# Reshaping a minibinder for pseudaminic acid cytidylyltransferase

The target is bacterial pseudaminic acid cytidylyltransferase.

Target sequence: MINNLAIITARGGSKRIPRKNIKEFMGKPMIAYAIQACQNSNIFDEIMVSTDDDEIANIARNLGAKVPFMRSRKNSDDYATTNDVLIEVIGEYKNLGIEPSAICCVYPCVPFLDGGILRDAYDKFISSGADGLTPVVKFSFPIQRAFRIVDGILQYNEPQNATKRSQDLEPMYHDAGMFYFHKTSWLYSNNIIPYIIDESLAQDIDTMDDWNMAQIKFKVKNEL

Starting binder: ELTEDDKELARRERRRSGGGGDDDEYVSLKEYRKEKIVMDQRNEQYRYLSRQLKAGKITTAQAEAQMRAARKELKALLAALRAQ

Structure prediction before any mutation:
């Protein structure tokens, strides 16, 4: 019986960082951090990797994840959404006679994710009764005072907020992108609760400079 | 001034650093505020160093050295705040 399924979405293609999802990060393939965080959380009945790439599949299997089927060509292109991939995975598990009640989509480049974060987020998700949970990070600047550039001239996007102090403005948040939980039948629901993550844990890694900075941050964090 | 989200983040930082026991820790708003100050300065320093590295103004080795120095200073700051 599989009630909780972790789905790590790791295609082989990447433009800015070649082979990003299996490139060595602090001595391990990057995807190892996602797989190990899921394993160490002790909340998943199965941990699977959705990939179109045989090398990624082999590495994932050697790390203890399941790859019971390969990702379709259709859902391996630059335009497939995360939900397109999740729907494919859920459908393939159903064809195998398995219908999990909850899924966690875990992104493959999450070197600061750990099992404790996943377990704490899962407990909040279940206790809330919500259809999903999304990690978010508070904006370090109040976006209510953001500028637009119109004909070379600055304009406040919301002029009524231009002179307000940051403490008088409603806190605003952006998606952290590390993972999210859903009830399997409710992927498009708006009944989603937040899980607040410190900015230092939500590292976007899009360039080699991001990669190098993330390795430095990881190294320094782990020294006594 | 501190939100419930701020307190929750501070509590998670303590757990991740291995600082607290399993017992309920009686922690005042003053203690949460001290931790938030340090967390905010740490995150600003990370953003600063990332920008300098992306702009080519520092090397990877320089970014690492400066991040280590910042960590030491932030530990000293937290200790000084707790002594008050």
């Amino acid at each position: 019986m599989i009630n909780n399924l972790a789905i790590i979405t790791a295609r082989g293609g990447s433009k800015r960082i070649p082979r990003k999802n299996i490139k060595e990060f602090m001595g391990k393939p990057m995807i190892a951090y996602a797989i190990q965080a899921c394993q160490n959380s002790n909340i998943f009945d199965e941990i699977m990797v959705s990939t179109d790439d045989d090398e990624i599949a082999n590495i994932a299997r050697n790390l203890g994840a399941k790859v019971p089927f390969m990702r379709s060509r259709k859902n391996s292109d630059d335009y497939a959404t995360t939900n397109d991939v999740l729907i494919e995975v859920i459908g393939e598990y159903k064809n195998l006679g398995i219908e999990p009640s909850a899924i966690c989509c875990v992104y493959p480049c999450v070197p600061f994710l750990d099992g404790g974060i996943l377990r704490d987020a899962y407990d909040k998700f279940i206790s809330s009764g919500a259809d999903g949970l999304t990690p978010v990070v508070k904006f370090s600047f109040p976006i209510q005072r953001a500028f637009r550039i119109v004909d070379g001239i600055l304009q406040y996007n919301e002029p009524q907020n231009a002179t307000k102090r940051s403490q008088d403005l409603e806190p605003m948040y952006h998606d952290a992108g590390m993972f999210y939980f859903h009830k399997t039948s409710w992927l498009y629901s708006n009944n989603i609760i937040p899980y607040i993550i410190d900015e230092s844990l939500a590292q976007d890694i899009d360039t080699m400079d991001d990669w190098n900075m993330a390795q430095i941050k990881f190294k320094v964090k782990n020294e006594l | 001034e501190l939100t419930e989200d701020d307190k929750e983040l501070a509590r998670r930082e303590r757990r991740r650093s291995g600082g607290g026991g399993d017992d309920d820790e009686y922690v005042s708003l003053k203690e949460y505020r001290k931790e938030k100050i340090v967390m905010d300065q740490r995150n600003e320093q990370y953003r600063y160093l990332s920008r300098q590295l992306k702009a080519g103004k520092i090397t990877t080795a320089q970014a690492e050295a400066q991040m280590r120095a910042a960590r030491k200073e932030l530990k000293a700051l937290l200790a000084a705040l707790r002594a008050q």

All structures and binding outcomes here are computed predictions, not measurements.

## 1. Position 68

Problem: What does swapping R to P at position 68, in the binder's third helix, do?

Solution: The variant ranks far lower than the start, which remains the template, our best design so far. R68 forms a salt bridge with target E223, while the variant has no reliable modelled placement. Proline probably disrupts the helix.

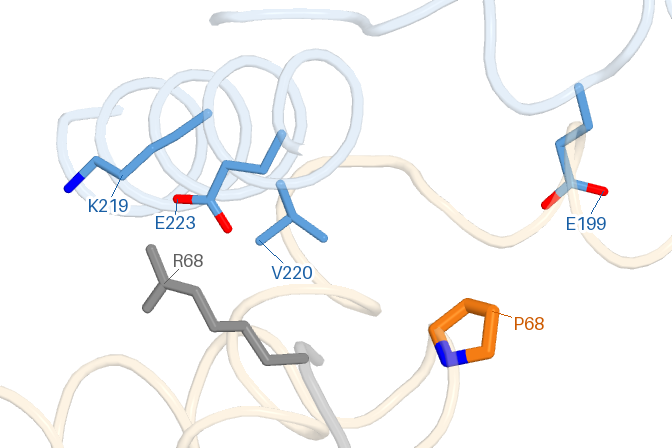
R to P at position 68, overlaid on the earlier pose near target E223, with the old side chain gray, the new orange and target residues blue. Dashes in these pictures mark polar contacts in a single prediction; the text goes by what most predictions agree on, which may be fewer bonds.

## 2. Positions 12 and 53

Problem: How do R to E at position 12 (first helix) and L to N at position 53 (second helix) fare together?

Solution: They make a far poorer predicted binder, with no dependable pose. In the template, R12 pairs with target D120 and hydrogen-bonds to target Y195 and I196, while L53 grazes target D209 and M213. Charge repulsion or lost nonpolar surface could be responsible.

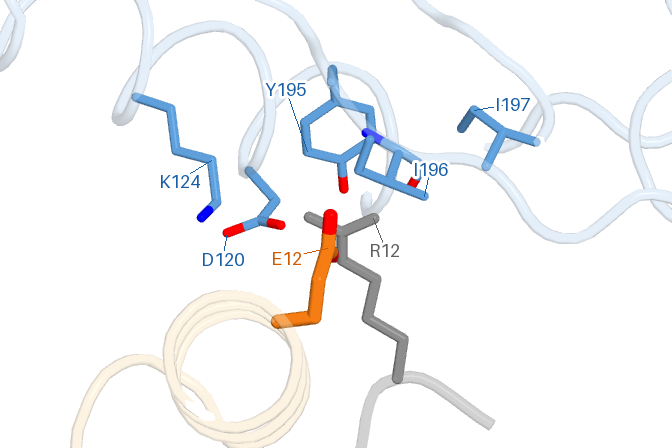
R to E at position 12, overlaid on the earlier pose near target D120 and Y195.

## 3. Position 68

Problem: What about R to L at position 68?

Solution: This variant ranks higher and becomes the template. The salt bridge to target E223 gives way to a light touch on target V220, and binder T60 gains a hydrogen bond to target N212. Helix-friendly leucine may suit this nonpolar neighbor better.

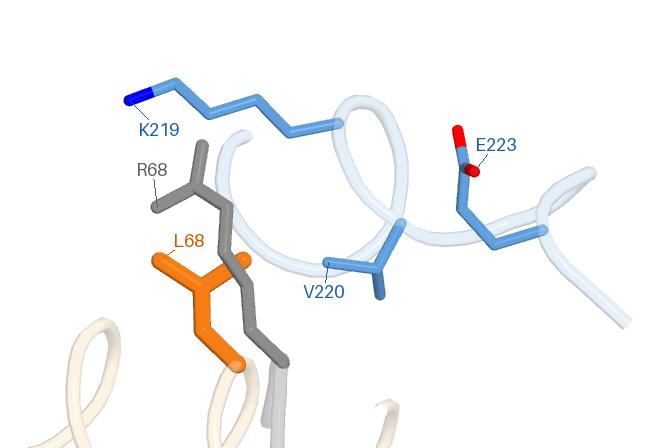
R to L at position 68, near target V220 and E223.

## 4. Position 15

Problem: Does R to V at position 15, in the first helix, matter?

Solution: The ranking is about the same, so the template stays. Valine rests against target D120 where arginine forms a salt bridge, suggesting that this charge pair is dispensable.

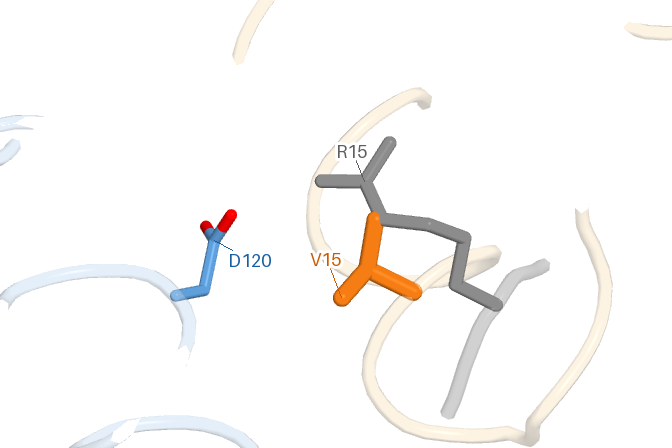
R to V at position 15, beside target D120.

## 5. Positions 12 and 63

Problem: What follows from R to M at position 12 plus A to I at position 63, in the third helix?

Solution: The pair ranks lower. M12 still lies against target Y195 but lacks arginine's hydrogen bonds and its bridge to target D120. I63 adds packing against target M213 and I216, while binder R42 loses its links to target D198 and S200. The polar losses may outweigh the packing, though neither swap is tested alone.

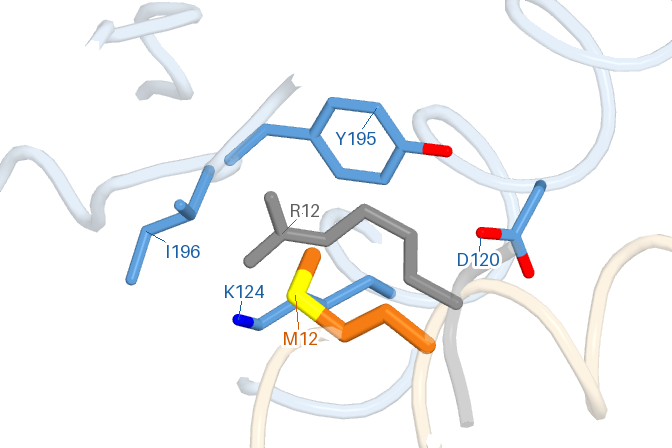
R to M at position 12 near target D120 and Y195, with the old binder overlaid on the new pose.

## 6. Positions 54 and 60

Problem: How about K to N at position 54 (second helix) with T to S at position 60 (third helix)?

Solution: The result is a much poorer predicted binder that cannot be placed with confidence. The template's K54 pairs with target D210, and its T60 hydrogen-bonds to target N212. Serine keeps a hydroxyl, so the lost charge is the likelier, though unproven, cause.

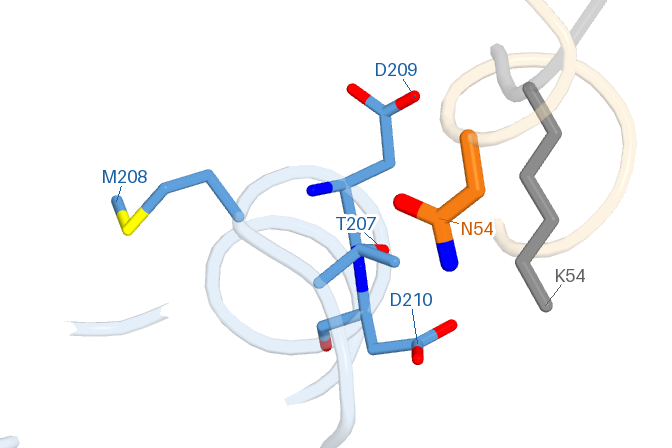
K to N at position 54, overlaid on the earlier pose near target D209 and D210.

## 7. Position 43

Problem: Where does N to L at position 43, in the second helix, rank?

Solution: Far lower, and its binding pose is uncertain. N43 hydrogen-bonds to target D198 and sits against target E199. Leucine is similar in size but cannot make that bond, probably a mismatch for this acidic loop.

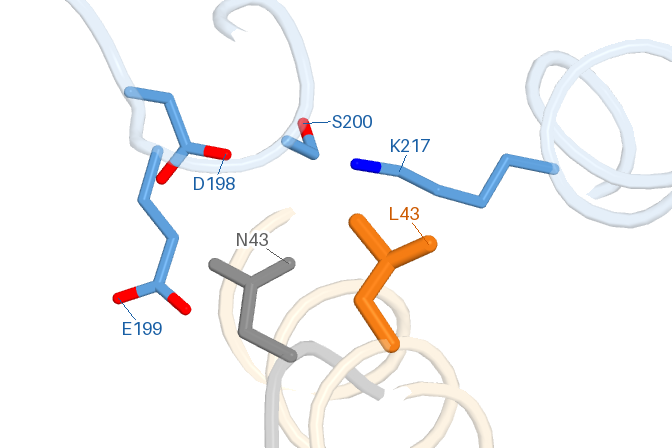
N to L at position 43, overlaid on the earlier pose near target D198 and E199.

## 8. Positions 12 and 35

Problem: What happens with R to Q at position 12 and E to R at position 35, in the second helix?

Solution: This is a better predicted binder, and both swaps carry forward. Q12 gives up the bridge to target D120 but keeps the packing on target Y195 and, unlike methionine, the hydrogen bond to target I196's backbone. Neither residue at position 35 makes steady contact, though added positive charge may suit this acidic site. The credit cannot be divided.

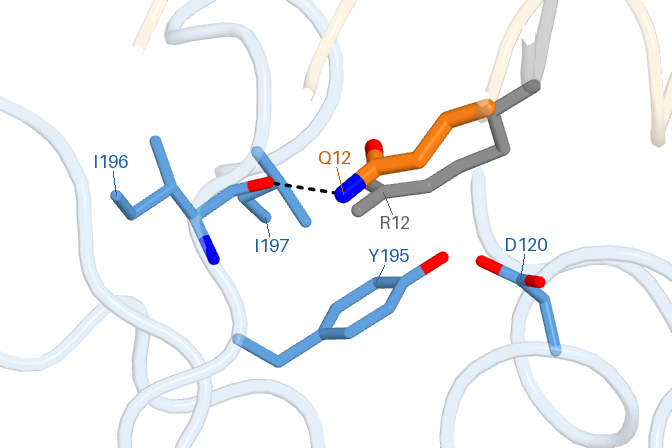
R to Q at position 12, near target Y195 and I196.

## 9. Position 71

Problem: How does R to V at position 71, in the third helix, compare?

Solution: It ranks higher, giving a new template. Valine keeps contact with target V220 and E223 without arginine's salt bridge to the latter. Binder R35 and L74 now reach target L224, perhaps because the smaller side chain lets the target's tail settle closer.

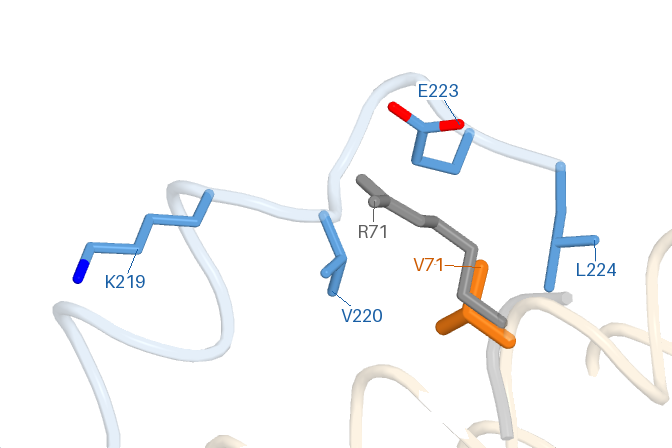
R to V at position 71, near target V220, E223 and L224.

## 10. Position 60

Problem: What does T to Y at position 60 do?

Solution: The rank hardly moves, and the template stands. Tyrosine trades the hydrogen bond to target N212 for one to target K219 and leans on target I216, apparently an even exchange.

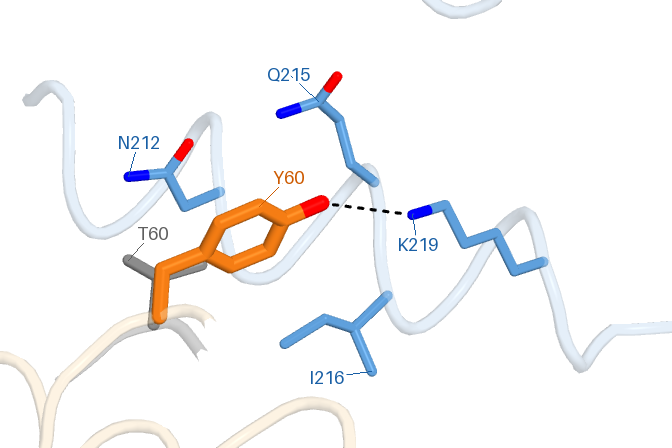
T to Y at position 60, near target N212, I216 and K219.

## 11. Position 74

Problem: And L to F at position 74, in the third helix?

Solution: The variant ranks about level, so leucine stays. Both side chains meet target L224, and the ring seems to offer no advantage.

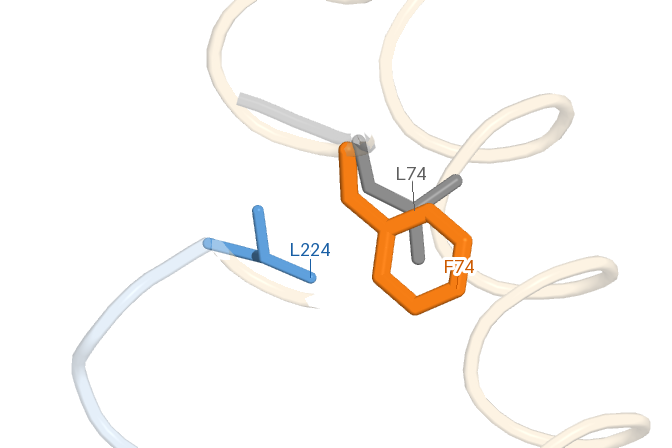
L to F at position 74, beside target L224.

## 12. Position 53

Problem: How does L to S at position 53 fare?

Solution: It gives a poorer predicted binder. Packing against target D209 becomes a hydrogen bond, while binder Y46 loses touch with target S200 and V220. Leucine's bulk may help seat the second helix.

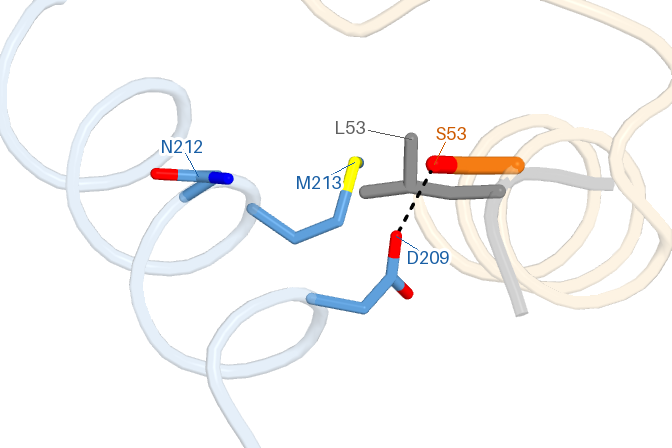
L to S at position 53, near target D209 and M213.

## 13. Position 68

Problem: What comes of L to F at position 68?

Solution: Predicted binding is essentially unchanged, and the template holds. Phenylalanine presses against target K219 and V220, where leucine only brushes the latter. Binder R35 loses its hydrogen bond to target L224, possibly offsetting the gain.

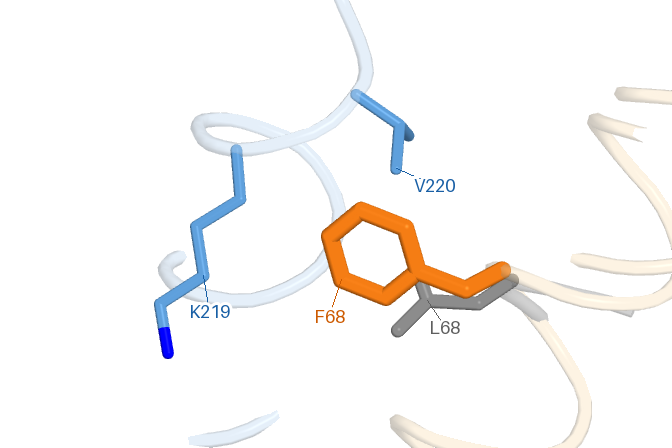
L to F at position 68, near target K219 and V220.

## 14. Position 60

Problem: Where does T to F at position 60 land?

Solution: Roughly even with the template, which is kept. The ring spreads across target N212, Q215 and I216, perhaps compensating for threonine's lost hydrogen bond.

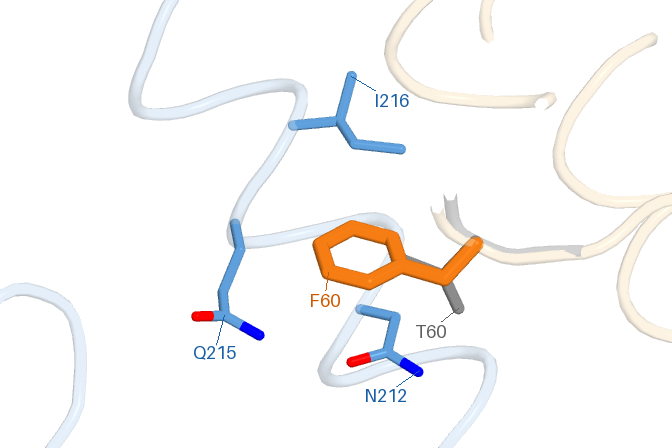
T to F at position 60, near target N212, Q215 and I216.

## 15. Position 50

Problem: What about S to M at position 50, in the second helix?

Solution: It ranks much the same and is not adopted. Methionine turns a glancing contact with target M213 into fuller packing. The contacts do not explain why this brings no gain.

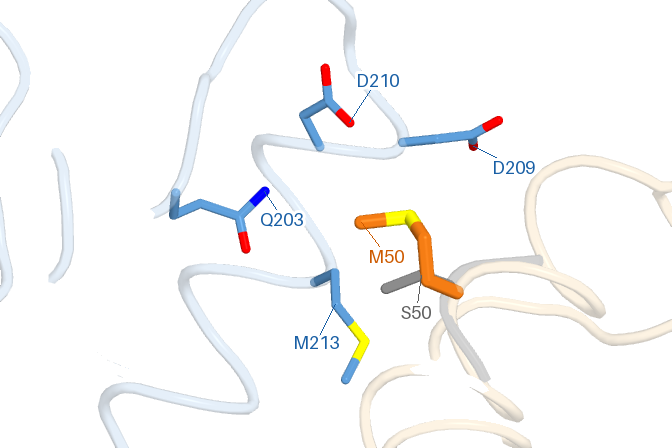
S to M at position 50, near target M213.

## 16. Positions 49 and 53

Problem: What do L to H at position 49 and L to G at position 53 do together?

Solution: The variant ranks far lower, without a trustworthy pose. These second-helix leucines rest on target M213 and D209, respectively. Losing their nonpolar bulk probably hurts, and glycine may also loosen the helix.

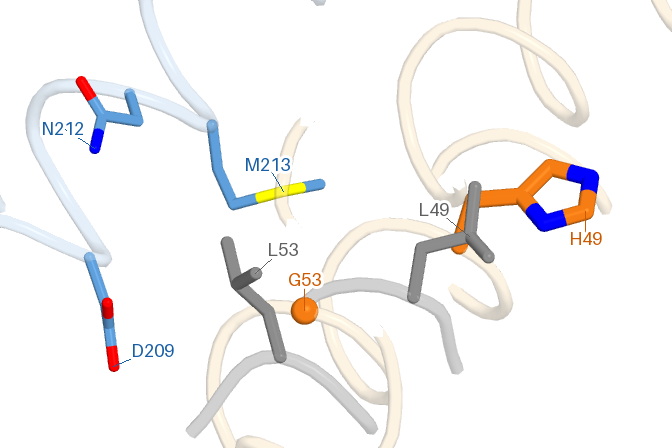
L to H at position 49 and L to G at position 53, near target D209 and M213.

## 17. Position 60

Problem: How does T to V at position 60 compare?

Solution: It is a near tie, so threonine remains. Similarly shaped valine still touches target N212 without the hydrogen bond, suggesting that the bond contributes little.

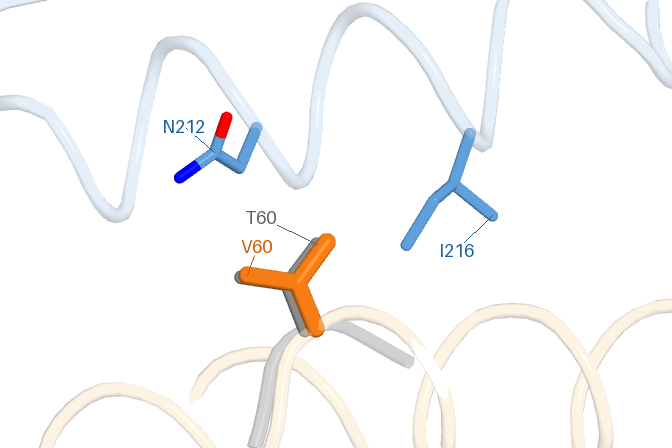
T to V at position 60, near target N212 and I216.

## What this target wants

The best design, from variant 9, is a far better predicted binder than the start. Its changed residues are Q12, R35, L68 and V71.

Final binder: ELTEDDKELARQERRRSGGGGDDDEYVSLKEYRKRKIVMDQRNEQYRYLSRQLKAGKITTAQAEAQMLAAVKELKALLAALRAQ

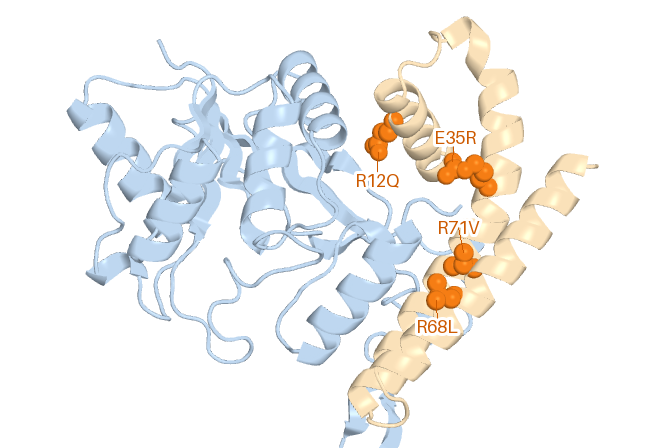
The final complex, with the target pale blue, the binder pale orange and side chains that differ from the start as orange spheres.

Along the binder's second helix, the predictions favor polar partners for the target's acids: N43 and R42 for target D198, R47 for target E199, and K54 for target D210. Of these, only N43 is tested alone. They also favor nonpolar bulk at position 53, and probably 49, against target D209 and M213.

On the first helix, position 12 appears to prefer a side chain that lies against target Y195 while donating a hydrogen bond to target I196's backbone. On the third, nonpolar residues at 68 and 71 outrank arginine near target V220. Position 60 accepts threonine, valine or an aromatic ring, and extra bulk at 50, 68 or 74 earns nothing.

The predictions disfavor proline at 68, leucine at 43 and serine at 53. Paired swaps also caution against an acid at 12, glycine or asparagine at 53, and removing the positive charge at 54.